# Nanobody design against a BrnT family toxin

The target is a BrnT family toxin: MRFTWNDKKRQTNLRDHRVDFADAVGVFFDDCALTTEDVDAEGEQRLVTMGRDFLDRVLIVVYTERGGDEIRLISARKASPGERKAYAGGANP

The starting nanobody, numbered sequentially along its chain: QVQLVESGGGLVQPGGSLRLSCAASGFTFDDYYMNWVRQPPGKGLEWVSGIHPTVDAEVYADSVEGRFTIIRDNDKKMVYLQMTSLKTEDTAVYYCAKDTGGGFFIYGGDFKHEGQGTQVTVSS

Backbone model:
């Protein structure tokens, strides 16, 4: 899988959310990740995945899919306590 | 002792292709993220691409997206950078770099390069 992002957005995301996109790509390798469509997207479909990153944090990652196997990250943040509870409930079979 | 030996650089015309190689030794290769970084003339180091040790995760700087492919061979302890559609702004010394630990990809100035690098020059 190929992952890309806007380099300026990577820097501001790290400053504002304390999440580096490079670590956030780990959510796409979490077998327990939950994915939904962003219903508020303007003129562009966006996806939202909640999952564990490479640092074992539960994140919310907003992204688009591009042709082939490319994922472009838009934003990433730590999951809220409520979101982490939802993740744990969905991860327990 | 950690050793990283880069090769495969050269002089190419814009639009050309090159494949860089990095031979690694002196550490447990399969435990570390591997990266390519570059130093353009008169500039600092710039991260280019990274690859996870075991899962199929390849990351790219926006400036090389769609043109470069990072490849890892754990059996041979090798990392490659397949470069296509080369531009004059890709001119740099290219280094491969082991991550500094902890499962992080290298970002900006947080890497150590161990090798001499390999020169890529894109000029008409």
């Amino acid at each position: 899988m190929r992952f890309t992002w806007n380099d300026k957005k990577r820097q501001t995301n790290l400053r504002d959310h304390r999440v580096d996109f490079a670590d956030a790509v780990g959510v796409f390798f979490d077998d327990c990740a939950l994915t939904t469509e962003d219903v508020d997207a303007e003129g562009e479909q966006r996806l939202v995945t909640m999952g564990r990153d490479f640092l074992d944090r539960v994140l919310i990652v907003v992204y688009t899919e591009r042709g082939g196997d490319e994922i472009r990250l838009i934003s990433a943040r730590k999951a809220s306590p409520g979101e982490r509870k939802a993740y744990a409930g969905g991860a327990n079979p | 002792q950690v050793q990283l030996v880069e090769s495969g650089g050269g002089l190419v015309q814009p639009g050309g292709s090159l494949r860089l190689s990095c031979a690694a030794s002196g550490f447990t290769f399969d435990d570390y993220y591997m990266n390519w970084v570059r130093q353009p003339p008169g500039k600092g180091l710039e991260w280019v691409s990274g690859i996870h040790p075991t899962v199929d995760a390849e990351v790219y700087a926006d400036s090389v997206e769609g043109r470069f492919t990072i490849i890892r061979d754990n059996d041979k302890k090798m990392v490659y950078l397949q470069m296509t559609s080369l531009k004059t702004e890709d001119t740099a010394v290219y280094y491969c770099a082991k991550d500094t630990g902890g499962g992080f990809f290298i970002y900006g100035g947080d890497f150590k390069h161990e090798g001499q690098g390999t020169q890529v020059t894109v000029s008409s």

All structures and effects described here are computed predictions, and no binding has been measured.

## The CDR2 and CDR3 loops

The first candidate, D56W in CDR2, is predicted to bind worse than the starting design. A small acid becomes a bulky aromatic, but neither version can be placed reliably on the target, so contacts cannot explain the difference.

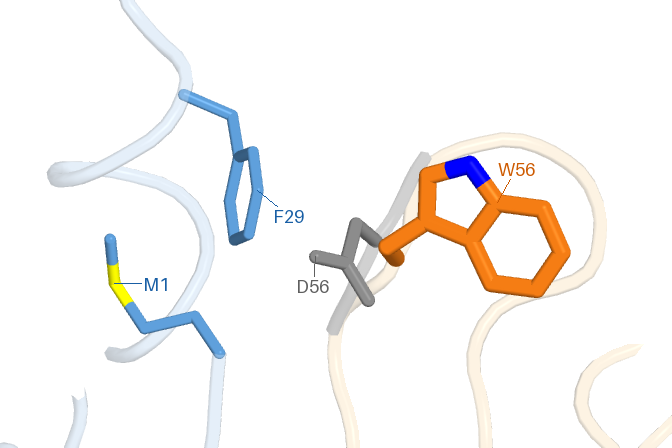
D56W with target Met1 and Phe29, showing the old side chain in gray, the new in orange and target residues in blue. The close-ups each come from a single predicted structure, whose polar contacts are dashed; the text goes by what most predictions agree on, which may be fewer bonds.

E58W, two residues along, is computed to be unfavorable. Trading this acid for tryptophan also leaves the nanobody without a well-defined binding mode, and the starting sequence stays.

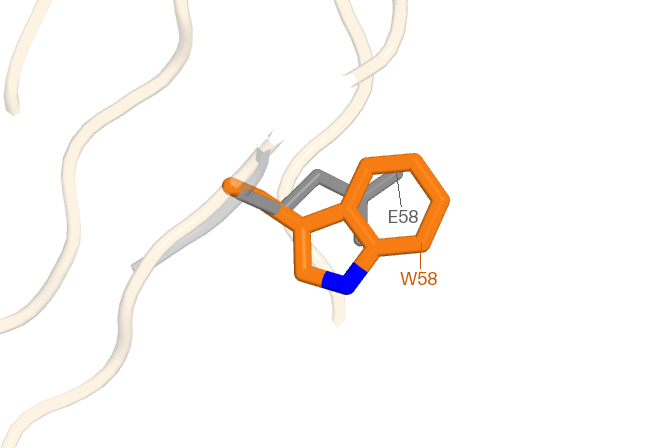
E58W, with the old binder overlaid on the new pose and no target residue near enough to draw.

Together, T100K and F105Y in CDR3 are predicted to boost binding, and this candidate becomes the working design. The nanobody now settles into a defined position, yet neither Lys100 nor Tyr105 touches the target consistently. The effect may be indirect, perhaps through loop shape, and cannot be assigned to either change.

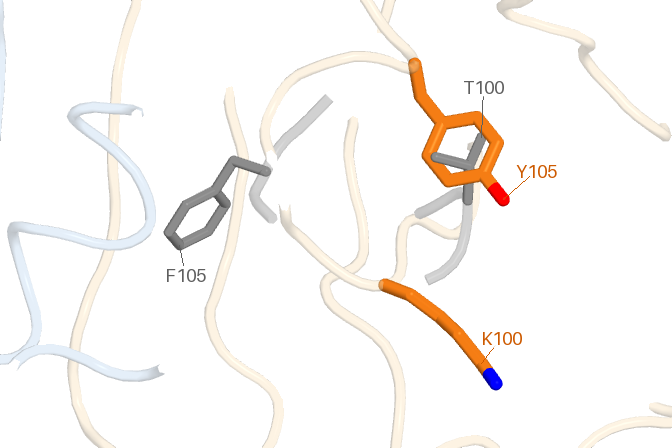
T100K and F105Y, with the old binder overlaid on the new pose and no target residue in range.

With E58D and G103S, the modelled interface deteriorates sharply. In the working design, the Glu58 backbone hydrogen-bonds to the backbone of target Met1 and Phe3, as in strand pairing, while Gly103 grazes target Leu14, Asp20 and Asp23. The candidate loses that defined placement. Aspartate may suit a strand poorly, or serine may constrain CDR3.

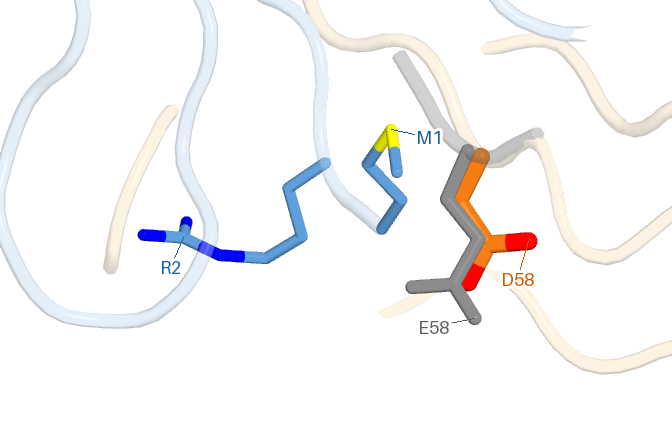
E58D beside target Met1 and Arg2.

A candidate carrying V55I and A57R in CDR2 is predicted to bind much worse. Val55 rests against target Phe29 and Phe54, and Ala57 against target Phe3 and Phe29; after the changes, no reliable arrangement remains. A long, charged arginine plausibly fits this aromatic patch badly, though the larger isoleucine could contribute.

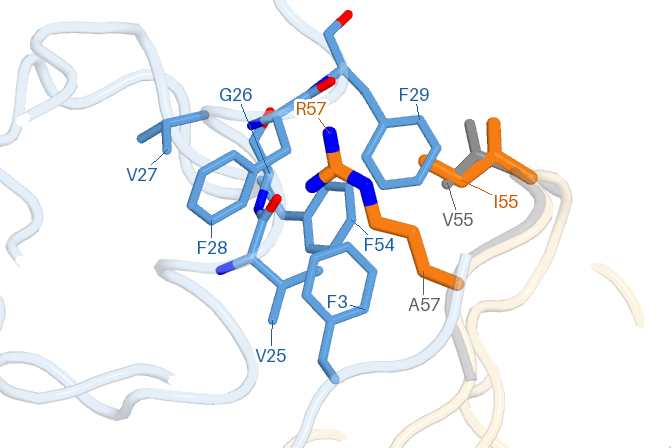
V55I and A57R overlaid on the earlier pose, among target residues including Phe3, Phe29 and Phe54.

D110Y, late in CDR3, is predicted to diminish binding. Asp110 has no persistent partner on the target, yet with tyrosine the nanobody's placement becomes uncertain. The contacts do not explain why.

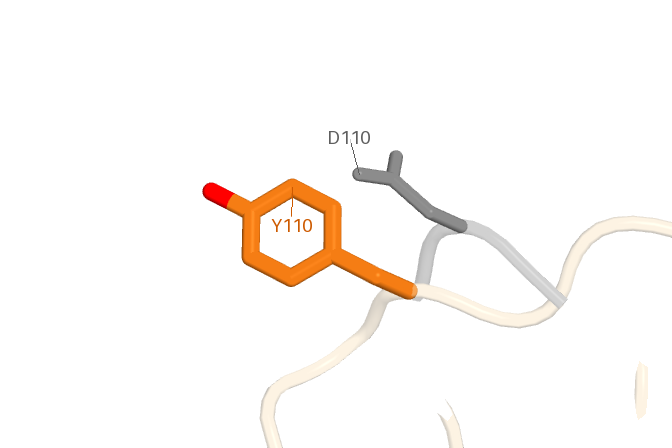
D110Y, with no target residue close enough to show.

The pair D56I and Y107D is computed to be strongly unfavorable. Asp56 hydrogen-bonds to the backbone of target Met1 through both its main chain and its side chain. Tyr107 lies against target Arg10 and Gln11 and hydrogen-bonds to the arginine. Losing the carboxylate in CDR2, the ring in CDR3 or both could be why the candidate no longer docks convincingly.

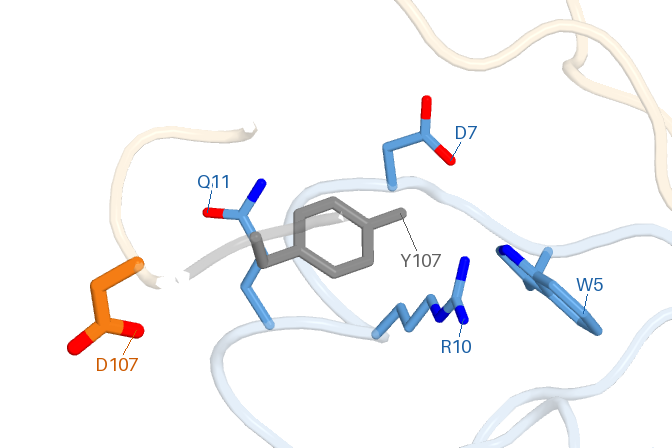
Y107D overlaid on the earlier pose, with target Trp5, Asp7, Arg10 and Gln11.

With G102D, the nanobody is predicted to bind worse. The backbone of Gly102 hydrogen-bonds to target Asp23, whereas the candidate has no dependable binding mode. Repulsion between the new carboxylate and that target acid is a likely cause, as is the loss of glycine's flexibility.

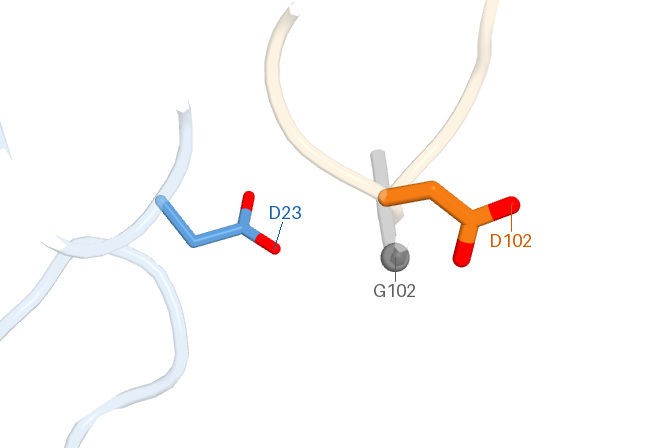
G102D overlaid on the earlier pose, next to target Asp23.

Y107E is predicted to boost binding greatly and joins the working design. Tyrosine's contacts with target Arg10 and Gln11 give way to a salt bridge between Glu107 and Arg18, in a target loop. Elsewhere, binder Ile106 now meets target Arg10, and binder Tyr33 meets target Ala22. The charge pair and added packing seem to outweigh a new close approach of two acids, binder Asp99 and target Asp20.

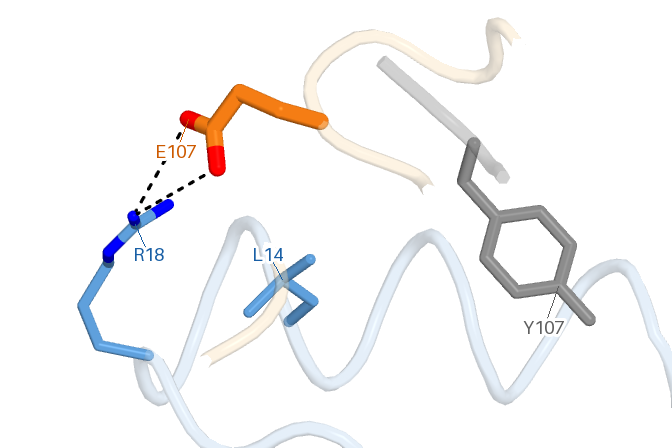
Y107E with target Leu14 and Arg18, the old binder overlaid on the new pose.

## Around the target's Ala22 and Asp23

With V59W, just past CDR2, the modelled interface improves markedly, and the change is carried forward. Valine reaches target Phe3 and Trp5; tryptophan keeps both and extends to target Ala22 and Val25. Its broad ring appears to span the hydrophobic surface between the target's first strand and a helix. In CDR3, Ile106 gains a backbone hydrogen bond to target Gln11 and contact with target Asp20, while Glu107 settles against target Leu14.

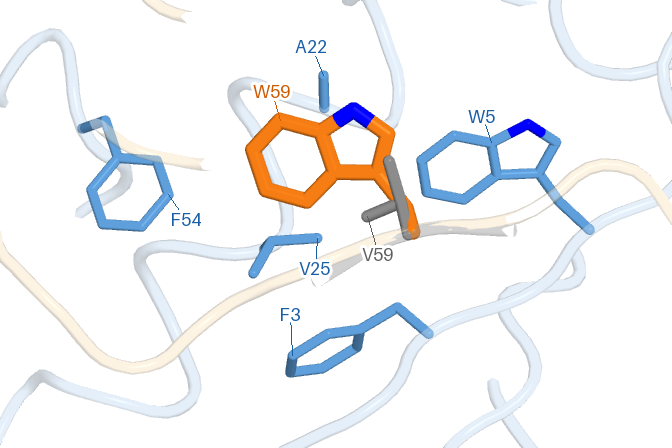
V59W amid target Phe3, Trp5, Ala22, Val25 and Phe54.

Y33A, in CDR1, is computed to be highly unfavorable. Tyr33 sits against target Ala22, Asp23 and Phe54 and hydrogen-bonds to the aspartate, while alanine holds none of these contacts. Binder Trp59 also loses target Val25, and binder Ile106 its bond to target Gln11, suggesting that the tyrosine helps seat the wider interface.

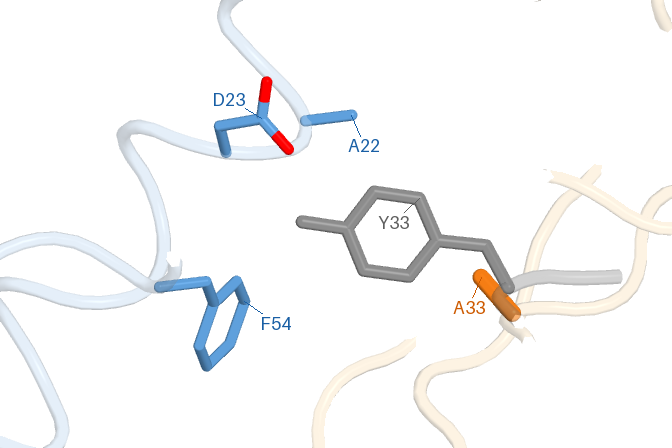
Y33A facing target Ala22, Asp23 and Phe54.

The G101Y candidate is predicted to bind far worse. Gly101 only brushes target Asp23, and the tyrosine finds no lasting partner. Although binder Tyr105 picks up target Leu14 and Asp20, binder Gly102 loses its hydrogen bond to target Asp23, and binder Ile106 leaves target Arg10 and Leu14. The added bulk probably reshapes CDR3.

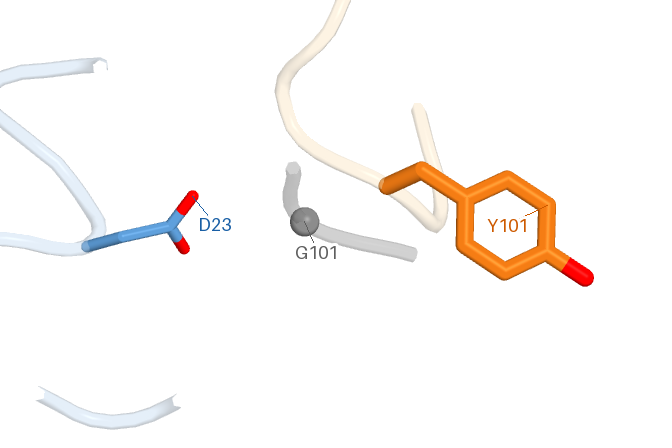
G101Y near target Asp23.

Y33F, which removes only a hydroxyl, is predicted to diminish binding. Phenylalanine keeps target Ala22 but loses the hydrogen bond to target Asp23, along with packing against that residue and target Phe54. Binder Ile106 also loses its hold on target Gln11 and Asp20. Since the penalty is milder than with alanine, both ring and hydroxyl appear to contribute.

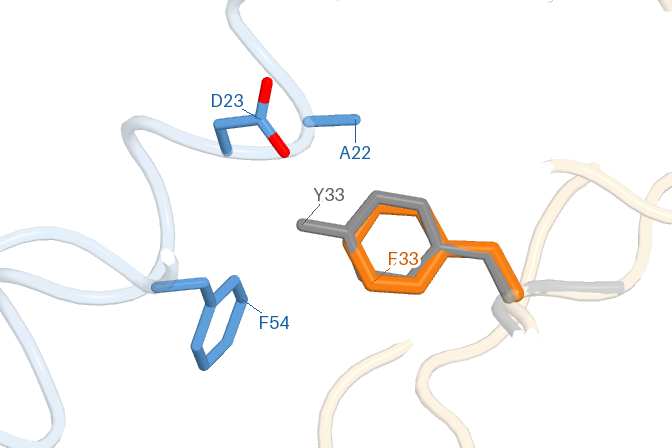
Y33F with target Ala22, Asp23 and Phe54.

W59Y leaves predicted binding about the same. Tyrosine covers the same target residues as tryptophan, and both it and binder Tyr33 gain hydrogen bonds to the backbone of target Ala22, though Tyr33 parts from target Phe54. Either large aromatic seems able to fill this site. The working design keeps Trp59.

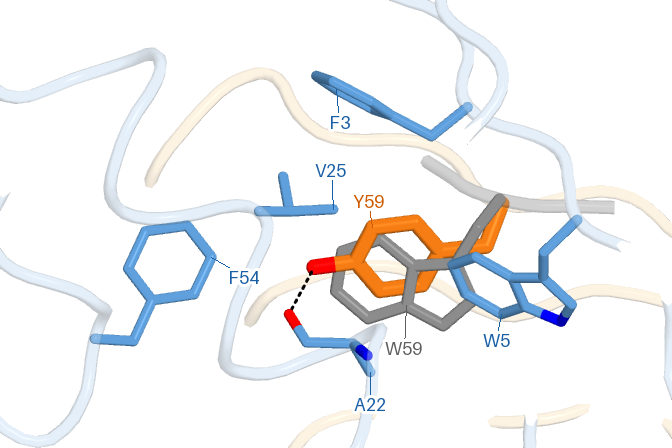
W59Y among target Phe3, Trp5, Ala22, Val25 and Phe54.

## The target's first strand and neighboring helices

E58M is computed to be roughly neutral and is not adopted. Methionine preserves the backbone hydrogen bonds to target Met1 and Phe3 and lies along target Arg2 as glutamate does, although binder Asp56 loses its side-chain bond to target Met1. The charge at position 58 thus looks dispensable. Shape may still matter, given the earlier candidates containing tryptophan or aspartate there.

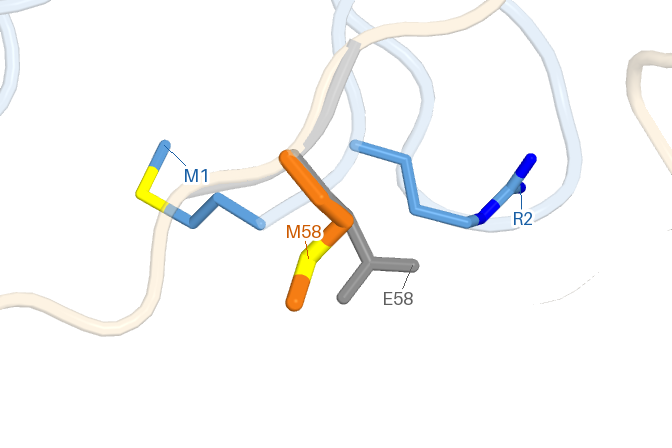
E58M alongside target Met1 and Arg2.

When H52Y in CDR2 is combined with I106R in CDR3, the modelled interface deteriorates severely. Tyr52 keeps histidine's contact with target Phe54, adding target Val25 and a hydrogen bond to the backbone of target Ala22. Arg106, however, touches only target Gln11, giving up isoleucine's backbone bond to it and the contacts with target Arg10, Leu14 and Asp20. Binder Tyr33 also loses target Phe54, and binder Glu107 loses target Leu14. Arginine may be repelled by target Arg10, or Tyr52 may crowd its neighbor Tyr33; the two effects cannot be separated.

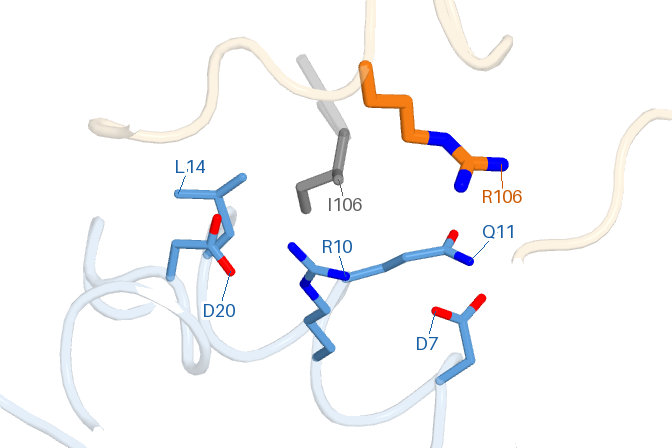
I106R with target Asp7, Arg10, Gln11, Leu14 and Asp20.

## The whole interface

The best design carries V59W, T100K, F105Y and Y107E. It has a confidently modelled interface and is predicted to bind far better than the starting nanobody.

Final sequence: QVQLVESGGGLVQPGGSLRLSCAASGFTFDDYYMNWVRQPPGKGLEWVSGIHPTVDAEWYADSVEGRFTIIRDNDKKMVYLQMTSLKTEDTAVYYCAKDKGGGFYIEGGDFKHEGQGTQVTVSS

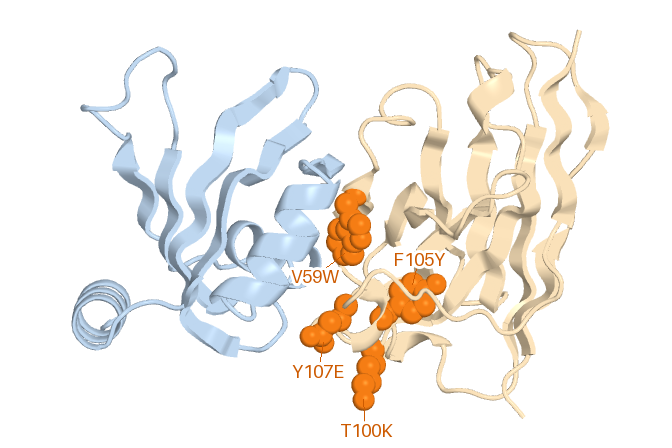
The final complex, with the target in pale blue, the binder in pale orange and side chains that differ from the start as orange spheres.

The predictions favor a binder that pairs with the target's first strand, using the backbones of Asp56, Glu58 and Tyr60 against target Met1 and Phe3. Next to that pairing, they favor a large aromatic at binder position 59, tryptophan or tyrosine, reaching from target Phe3 and Trp5 to Ala22 and Val25. Binder Val55 and Ala57 supply small nonpolar side chains to the target's phenylalanine patch, with binder Trp47 against target Trp5 and binder His52 against target Phe54. Binder position 33 does best as tyrosine, whose hydroxyl reaches target Asp23.

Acids suit the target's arginines: binder Glu107 pairs with target Arg18, and the untested binder residues Asp62 and Glu65 pair with target Arg72 and Arg2, respectively. In CDR3, the predictions also favor glycines at 101 and 102, the jointly introduced Lys100 and Tyr105, and probably a nonpolar residue at 106. They argue against trimming Tyr33, adding bulk at 101, placing an acid at 102 or putting tyrosine at 110. Less certainly, because each comes with a second change, they disfavor arginine at 57 or 106.